# Fitting a nanobody to a YwqK family antitoxin

The target is a YwqK family antitoxin from Flavobacteriia: MYNYNSIHKALAVGIVLAWVMFHFFTREKNDLKYNNGKPIRTGEVVENLNEGQWVWYHPNGAKNIVGNYHKGKREGVWTIYDSLGQIKMKSNYQNNLLNGEQVYFDQNGKVARTLLYKNDQVVGSH

The starting nanobody is: QVKLEESGGGSVQTGGSLRLTCAASGRTFSINSMGWFRQAPGKEREFVSGIELIDGRTGYADSVKGRFTISRDNAKNTVDLQMNSLKPEDTAIYYCAASKMLIGPLLEVTIDYWGQGTQVTVSS

Predicted starting complex, target first:
């Protein structure tokens, strides 16, 4: 009852399932919770290095820090919030170095300081 | 590059006091938070206290609240930790830490620069 096309379909499904299982097992979660059951942090670890979006939380469940890793290095915009959800700071990273704007906000939500970085060196301000 | 140097460590008896100082040198303009972590023998390094250098907000681990006080001197690029009412469980190597981020309690994941550490020993 099996024919050549049925065998190829079964093999293709098996290859896709194995690929999905492999990628599932090679990704790890590094999640932790407060005593009240709310998350402290969420994020993935690939080959023992932080990867993708990572989020840390205040005890009340509000975001504290949000940023991305690539192979354990900070990449892109990293944002720090207070416990009321107001942004305190945004920093731009490339390969774990400040690169681009770093913006500090005051307690009224207004920009208080902006610095421009090139590989951890200040190259401008406004 | 930023260099952090700790001083003020030593030995005291229970109930005593010590004052630690961390001096930052080099390209310190990018540093927005400084603070202290400690590591007791056989334990993981833990946050002790931190201060945001722009607005002066401070944070403390629950185990040291009311006994330790962190302060800054932006003109000297120093941060001090006054440790009062010391207990044997405060015995550890104390590390100065600095971050390019503004945060309340410093998270170890955000630390960009570490000092070499200074020993604090509190005897019974």
């Amino acid at each position: 009852m099996y024919n050549y096309n049925s065998i190829h379909k079964a093999l293709a499904v098996g290859i896709v399932l194995a690929w999905v299982m492999f990628h599932f097992f090679t990704r790890e979660k590094n999640d932790l919770k407060y005593n009240n059951g709310k998350p402290i942090r969420t994020g993935e670890v690939v080959e023992n290095l932080n990867e993708g979006q990572w989020v840390w939380y205040h005890p009340n469940g509000a975001k504290n820090i949000v940023g991305n890793y690539h192979k354990g290095k900070r990449e892109g915009v990293w944002t720090i919030y207070d416990s009321l959800g107001q942004i305190k700071m945004k920093s731009n990273y490339q390969n774990n170095l400040l690169n681009g704007e770093q913006v500090y906000f005051d307690q009224n939500g207004k920009v208080a300081r902006t610095l421009l970085y090139k590989n951890d060196q200040v190259v401008g301000s406004h | 590059q930023v260099k952090l140097e700790e001083s003020g460590g030593g030995s005291v008896q229970t109930g005593g006091s010590l004052r630690l100082t961390c001096a930052a040198s080099g390209r310190t303009f990018s540093i927005n938070s400084m603070g202290w972590f400690r590591q007791a023998p056989g334990k993981e390094r833990e946050f002790v206290s931190g201060i945001e250098l722009i607005d002066g907000r401070t944070g403390y681990a629950d185990s040291v609240k009311g006994r330790f006080t962190i302060s800054r001197d932006n003109a000297k690029n120093t941060v001090d930790l006054q440790m009062n009412s010391l207990k044997p469980e405060d015995t550890a190597i104390y590390y100065c830490a600095a971050s390019k981020m503004l945060i309340g309690p410093l998270l170890e994941v955000t630390i960009d620069y570490w000092g070499q550490g200074t020993q604090v020993t509190v005897s019974s």

The site lies mostly on the target's strands, where hydrophobic residues such as W56, W78, I80 and M89 share a surface with charged R74, K88 and D120. The nanobody meets it with all three binding loops, CDR1, CDR2 and CDR3. Numbering runs sequentially along each chain, not by an antibody scheme.

All structures and outcomes here are computed predictions, and real binding may differ. Each candidate is built from and compared with the baseline, the best design so far.

## Polar contacts and the hydrophobic center

The first candidate, R to T at position 27 with T to W at position 110, scores below the baseline. The binder's R27 hydrogen-bonds to target Q121, which a short threonine may not reach, while its T110 only grazes target I65 and R74. The candidate cannot be placed reliably on the target, so its new contacts are unknown.

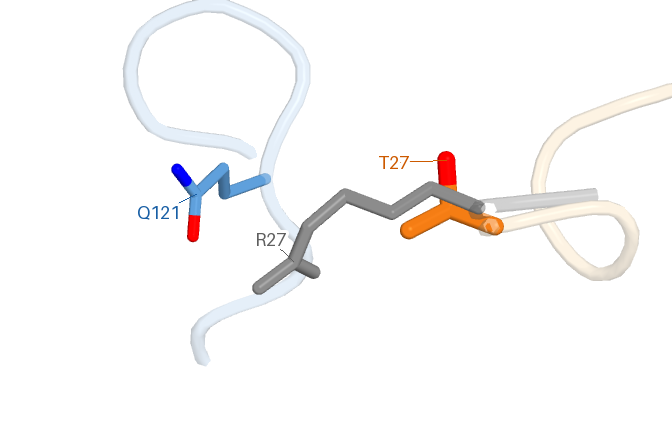
R to T at position 27 is overlaid on the baseline pose near target Q121, with the old side chain gray, the new one orange and the target blue. In every panel, a dashed line is a polar contact in that particular model; the discussion ignores those that don't recur across predictions.

Combining I to V at position 31, N to S at position 32 and E to D at position 52 is predicted to be damaging. Binder I31 has no consistent partner, but N32 rests on target M89 and E52 forms a salt bridge with target K88. No dependable pose emerges, though aspartate's shorter reach could strain that bridge.

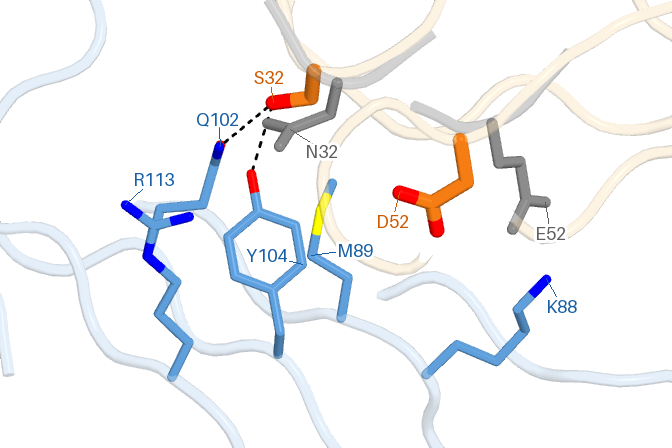
N to S at position 32 and E to D at position 52 appear with target K88, M89 and Y104.

With M to T at position 101 and Y to F at position 113, the design scores far below the baseline. The binder's M101 nestles against target R74, W78 and I80, whereas its Y113 only brushes target D120. The new placement is uncertain, but small, polar threonine plausibly leaves the hydrophobic center underfilled.

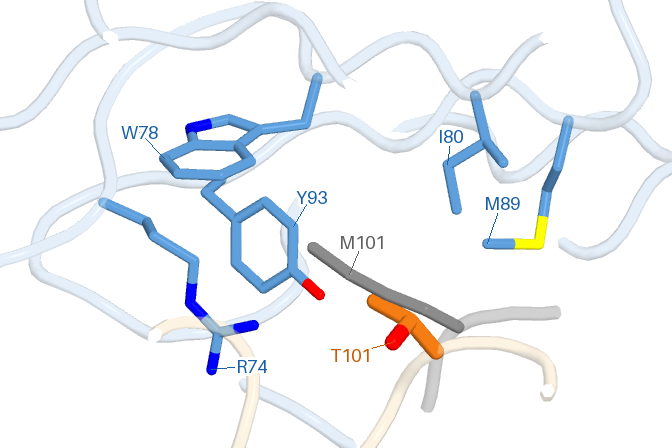
M to T at position 101 is shown among target R74, W78 and I80.

N to Y at position 32 plus D to Y at position 55 underperforms in silico. Large rings replace the small side chains that touch target M89 and hydrogen-bond to target Y104. Crowding is possible, though there is no trustworthy pose to confirm it.

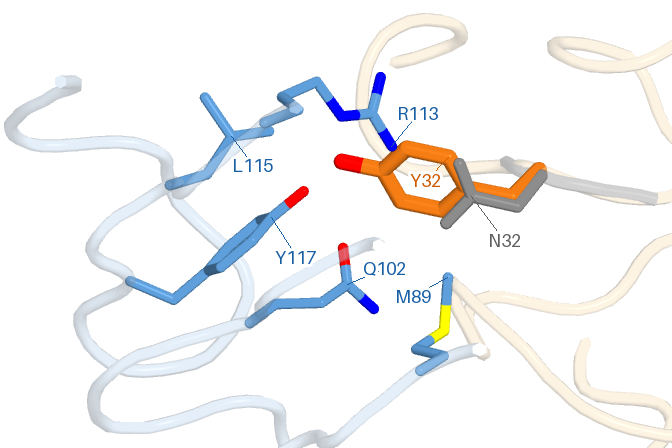
N to Y at position 32 is overlaid on the baseline pose near target M89, Q102 and Y117.

Next come I to S at position 54, K to Y at position 100 and L to F at position 102, together computed to be highly unfavorable. In the baseline, binder I54 and L102 both lean on target Y104, and binder K100 pairs with target D120. The new geometry is unresolved, but tyrosine cannot supply that positive charge, and serine offers little hydrophobic surface.

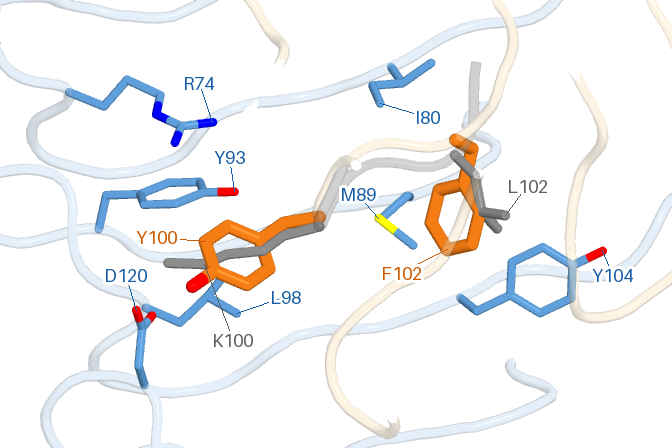
K to Y at position 100 and L to F at position 102 are overlaid on the baseline pose beside target M89, Y104 and D120.

A candidate carrying S to T at position 30 and D to Y at position 112 is expected to be a much weaker binder. The binder's S30 lies against target Y117, and its D112 makes a salt bridge with target R74. Losing the charge is the more drastic chemical change, though without a settled pose its role is an inference.

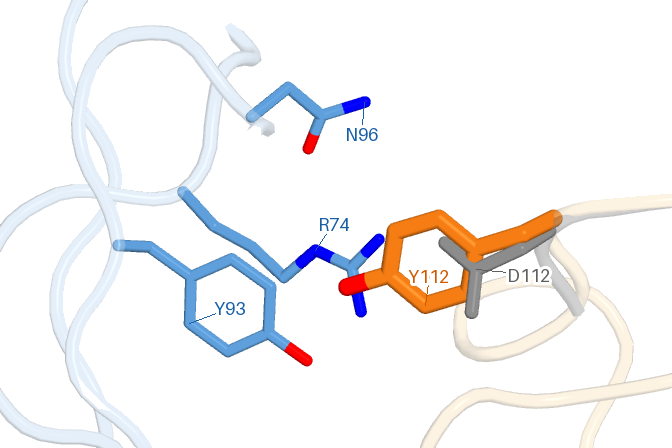
D to Y at position 112 is overlaid on the baseline pose near target R74, Y93 and N96.

The trio of I to E at position 54, D to Y at position 55 and L to F at position 102 scores below the baseline. All three original residues contact target Y104. The prediction gives no firm arrangement, but a relocated charge and bulkier neighbors may suit that ring poorly.

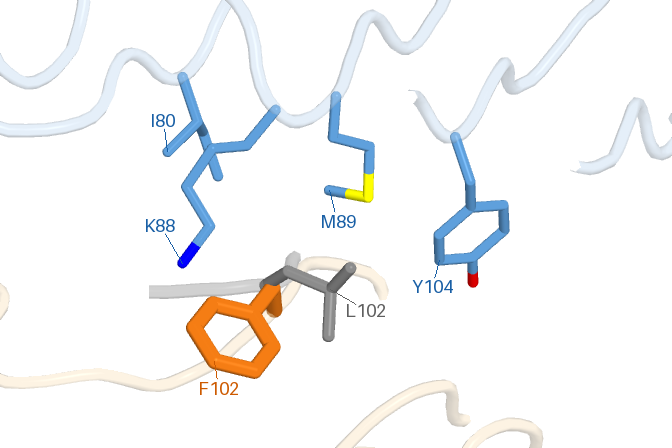
L to F at position 102 is shown with target I80, K88, M89 and Y104.

Editing N to Y at position 32, K to R at position 100 and G to Q at position 104 is predicted to be severely damaging. Arginine keeps the charge facing target D120 but changes its shape, and tyrosine adds bulk by target M89. Binder G104 has no stable contact, yet its flexibility may help CDR3 bend. With the placement uncertain, these explanations cannot be separated.

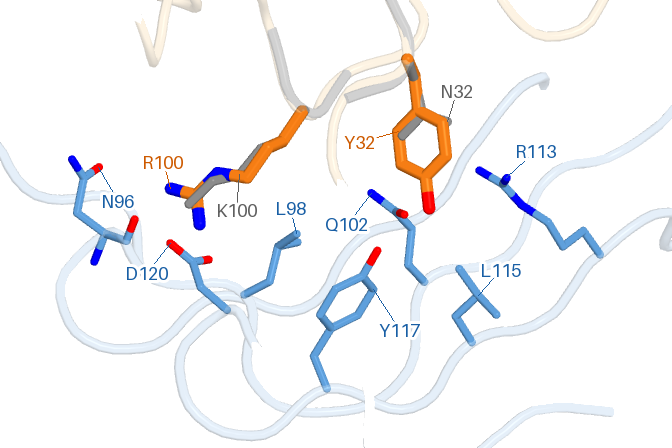
K to R at position 100 and N to Y at position 32 are overlaid on the baseline pose near target L98, Y117 and D120.

## CDR3 along the target's W56 and I65

I to T at position 103 with V to P at position 109 outperforms the starting design in silico and becomes the baseline. Threonine skims target I65 and I80, as isoleucine does. Proline gives up valine's packing on target W56 for glancing contact with target N50 and Y69, and binder N32 leaves target M89. These contacts do not explain the gain, although proline might stiffen the loop usefully.

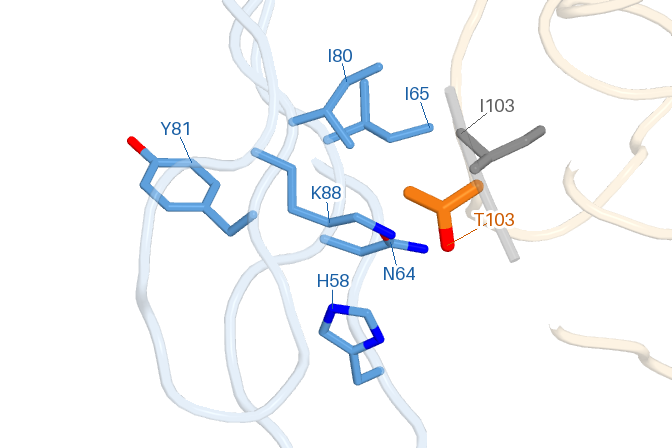
I to T at position 103 is shown beside target N64, I65 and I80.

Pairing M to L at position 101 with P to Y at position 105 is computed to be unfavorable. The pose shifts, and leucine lies on target L98 instead of methionine's partners, target I65, R74 and W78. Neither residue at 105 holds a contact. Binder P109 gains target W56 while binder F29 loses target L115, so the cost may lie in the overall repositioning.

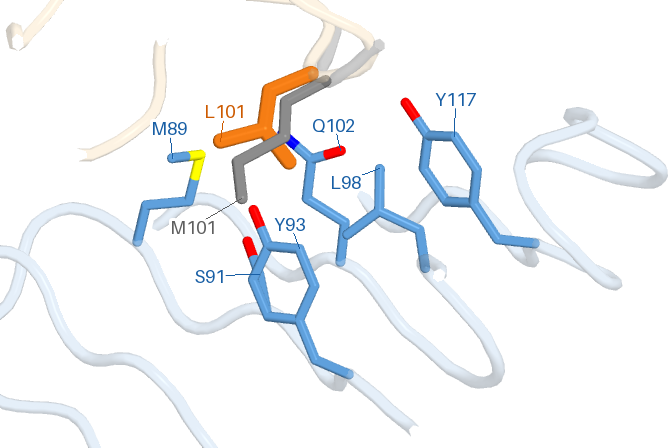
M to L at position 101 appears near target Y93 and L98, with the old binder overlaid on the new pose.

T to R at position 103, G to L at position 104 and Y to P at position 113 together score far below the baseline. The replaced residues touch the target lightly at most, and no reliable pose results. Removing a glycine and adding a proline both restrict the backbone, which could distort CDR3.

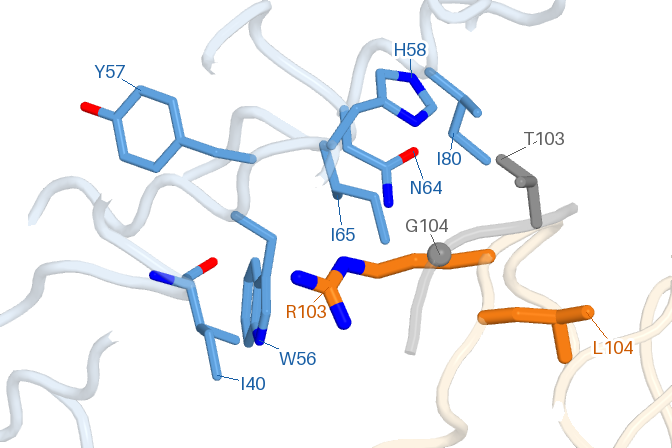
T to R at position 103 and G to L at position 104 are overlaid on the baseline pose near target W56, N64 and I65.

R to Y at position 27 with L to W at position 107 is predicted to be strongly advantageous, and both edits enter the baseline. Tyrosine trades packing on target Q121 for faint contact with target D120 and V122. Tryptophan keeps leucine's partner, target W56, and its broader ring also reaches target I40.

Nearby, binder T103 gains a hydrogen bond to target N64, while binder P109 settles on target W56 and makes a backbone hydrogen bond with target Y69. These gains apparently outweigh binder K100's reduced contact with target N96 and D120.

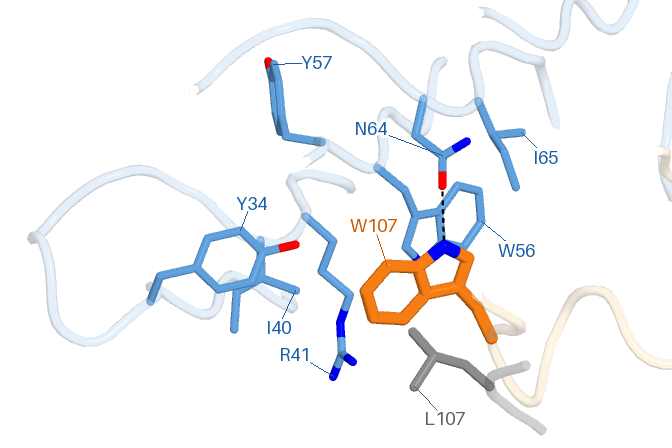
L to W at position 107 is shown with target I40, W56 and I65.

## CDR1 and the surface around target R74

The combination of Y to W at position 27, N to Y at position 32 and D to M at position 112 underperforms by a wide margin in silico. The nanobody adopts a different pose, with W27 making no lasting contact and residue 32 moving from target Y104 to target N64 and I65. Neutral methionine loses the salt bridge to target R74, which may have anchored the earlier arrangement.

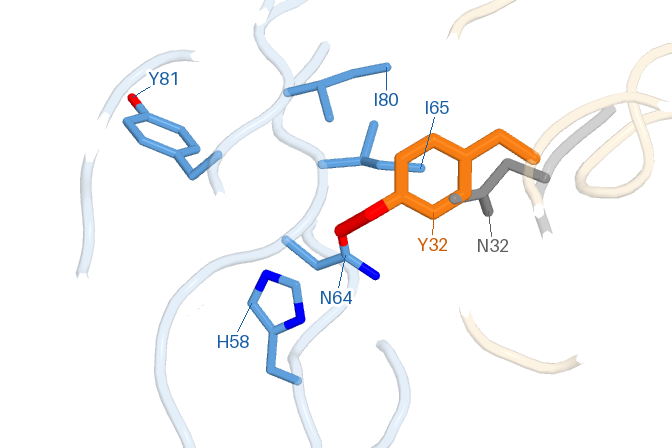
N to Y at position 32 appears near target N64 and I65, with the old binder overlaid on the new pose.

A much weaker binder is expected from Y to R at position 27, K to R at position 100 and D to N at position 112. The pose changes here too: binder R27 and N112 find no regular partner, and R100 merely grazes target I80. The salt bridges to target D120 and R74 both disappear, suggesting that similar side chains are poor substitutes at these anchors.

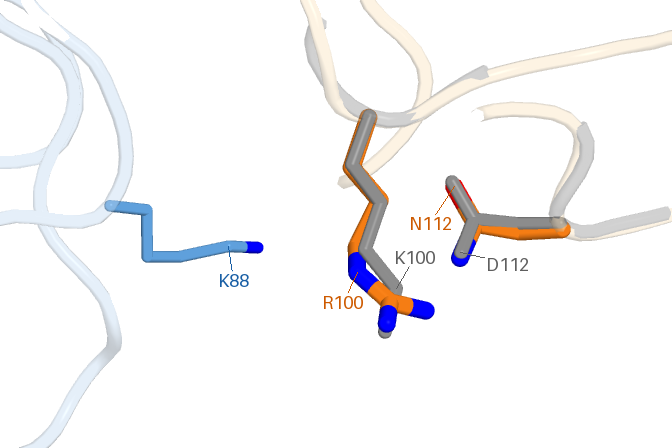
K to R at position 100 and D to N at position 112 appear with target K88, with the old binder overlaid on the new pose.

Y to R at position 27, M to L at position 101 and P to Y at position 105 together score above the baseline and are kept. Arginine again lies against target Q121. Leucine retains methionine's partners, target I65, R74, W78 and I80, and adds target Y93, while binder Y105 has no steady partner. Hydrogen bonds rearrange: binder K100 and T110 gain them with target N96 and R74, as binder N32 and T103 lose theirs with target Y104 and N64.

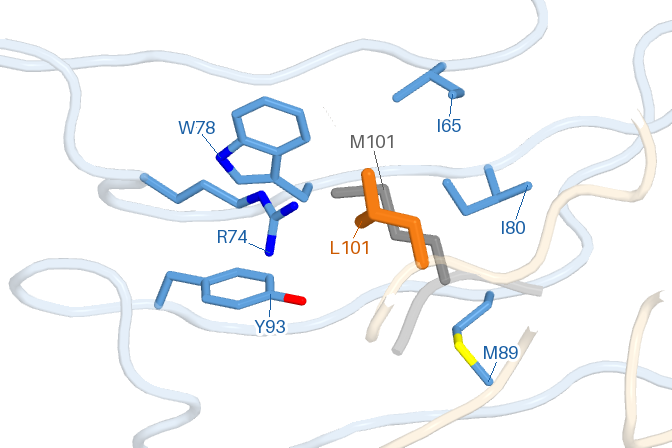
M to L at position 101 is shown among target I65, R74, W78, I80 and Y93.

## The whole interface

That candidate is the best overall, scoring far above the start and differing from it by L101, T103, Y105, W107 and P109: QVKLEESGGGSVQTGGSLRLTCAASGRTFSINSMGWFRQAPGKEREFVSGIELIDGRTGYADSVKGRFTISRDNAKNTVDLQMNSLKPEDTAIYYCAASKLLTGYLWEPTIDYWGQGTQVTVSS

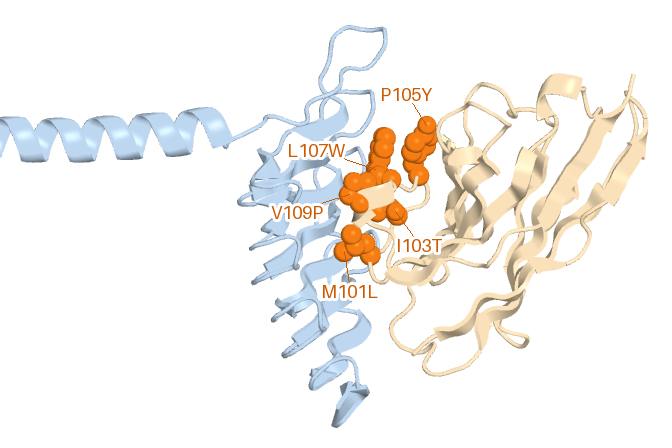
The final complex shows the target in pale blue and the binder in pale orange, with side chains that differ from the start as orange spheres.

The predictions favor a CDR3 that covers the target's hydrophobic strands, with an aliphatic side chain at 101 against target W78 and I80, leucine at 102 against target M89 and Y104, and tryptophan at 107 across target I40 and W56. The case for tryptophan is the clearest, since it is the only difference between the final design and the earlier, unfavorable candidate with L101 and Y105. Threonine at 103 and proline at 109 are favored as a pair.

Around that core, the favored designs keep binder E52, K100 and D112 opposite target K88, D120 and R74, respectively. The predictions argue against disturbing those salt bridges, placing threonine at 101, adding aromatic bulk at 32, 55 or 102, or replacing binder G104. Each of those warnings comes from edits made in combination, so none pins the cost on a single residue.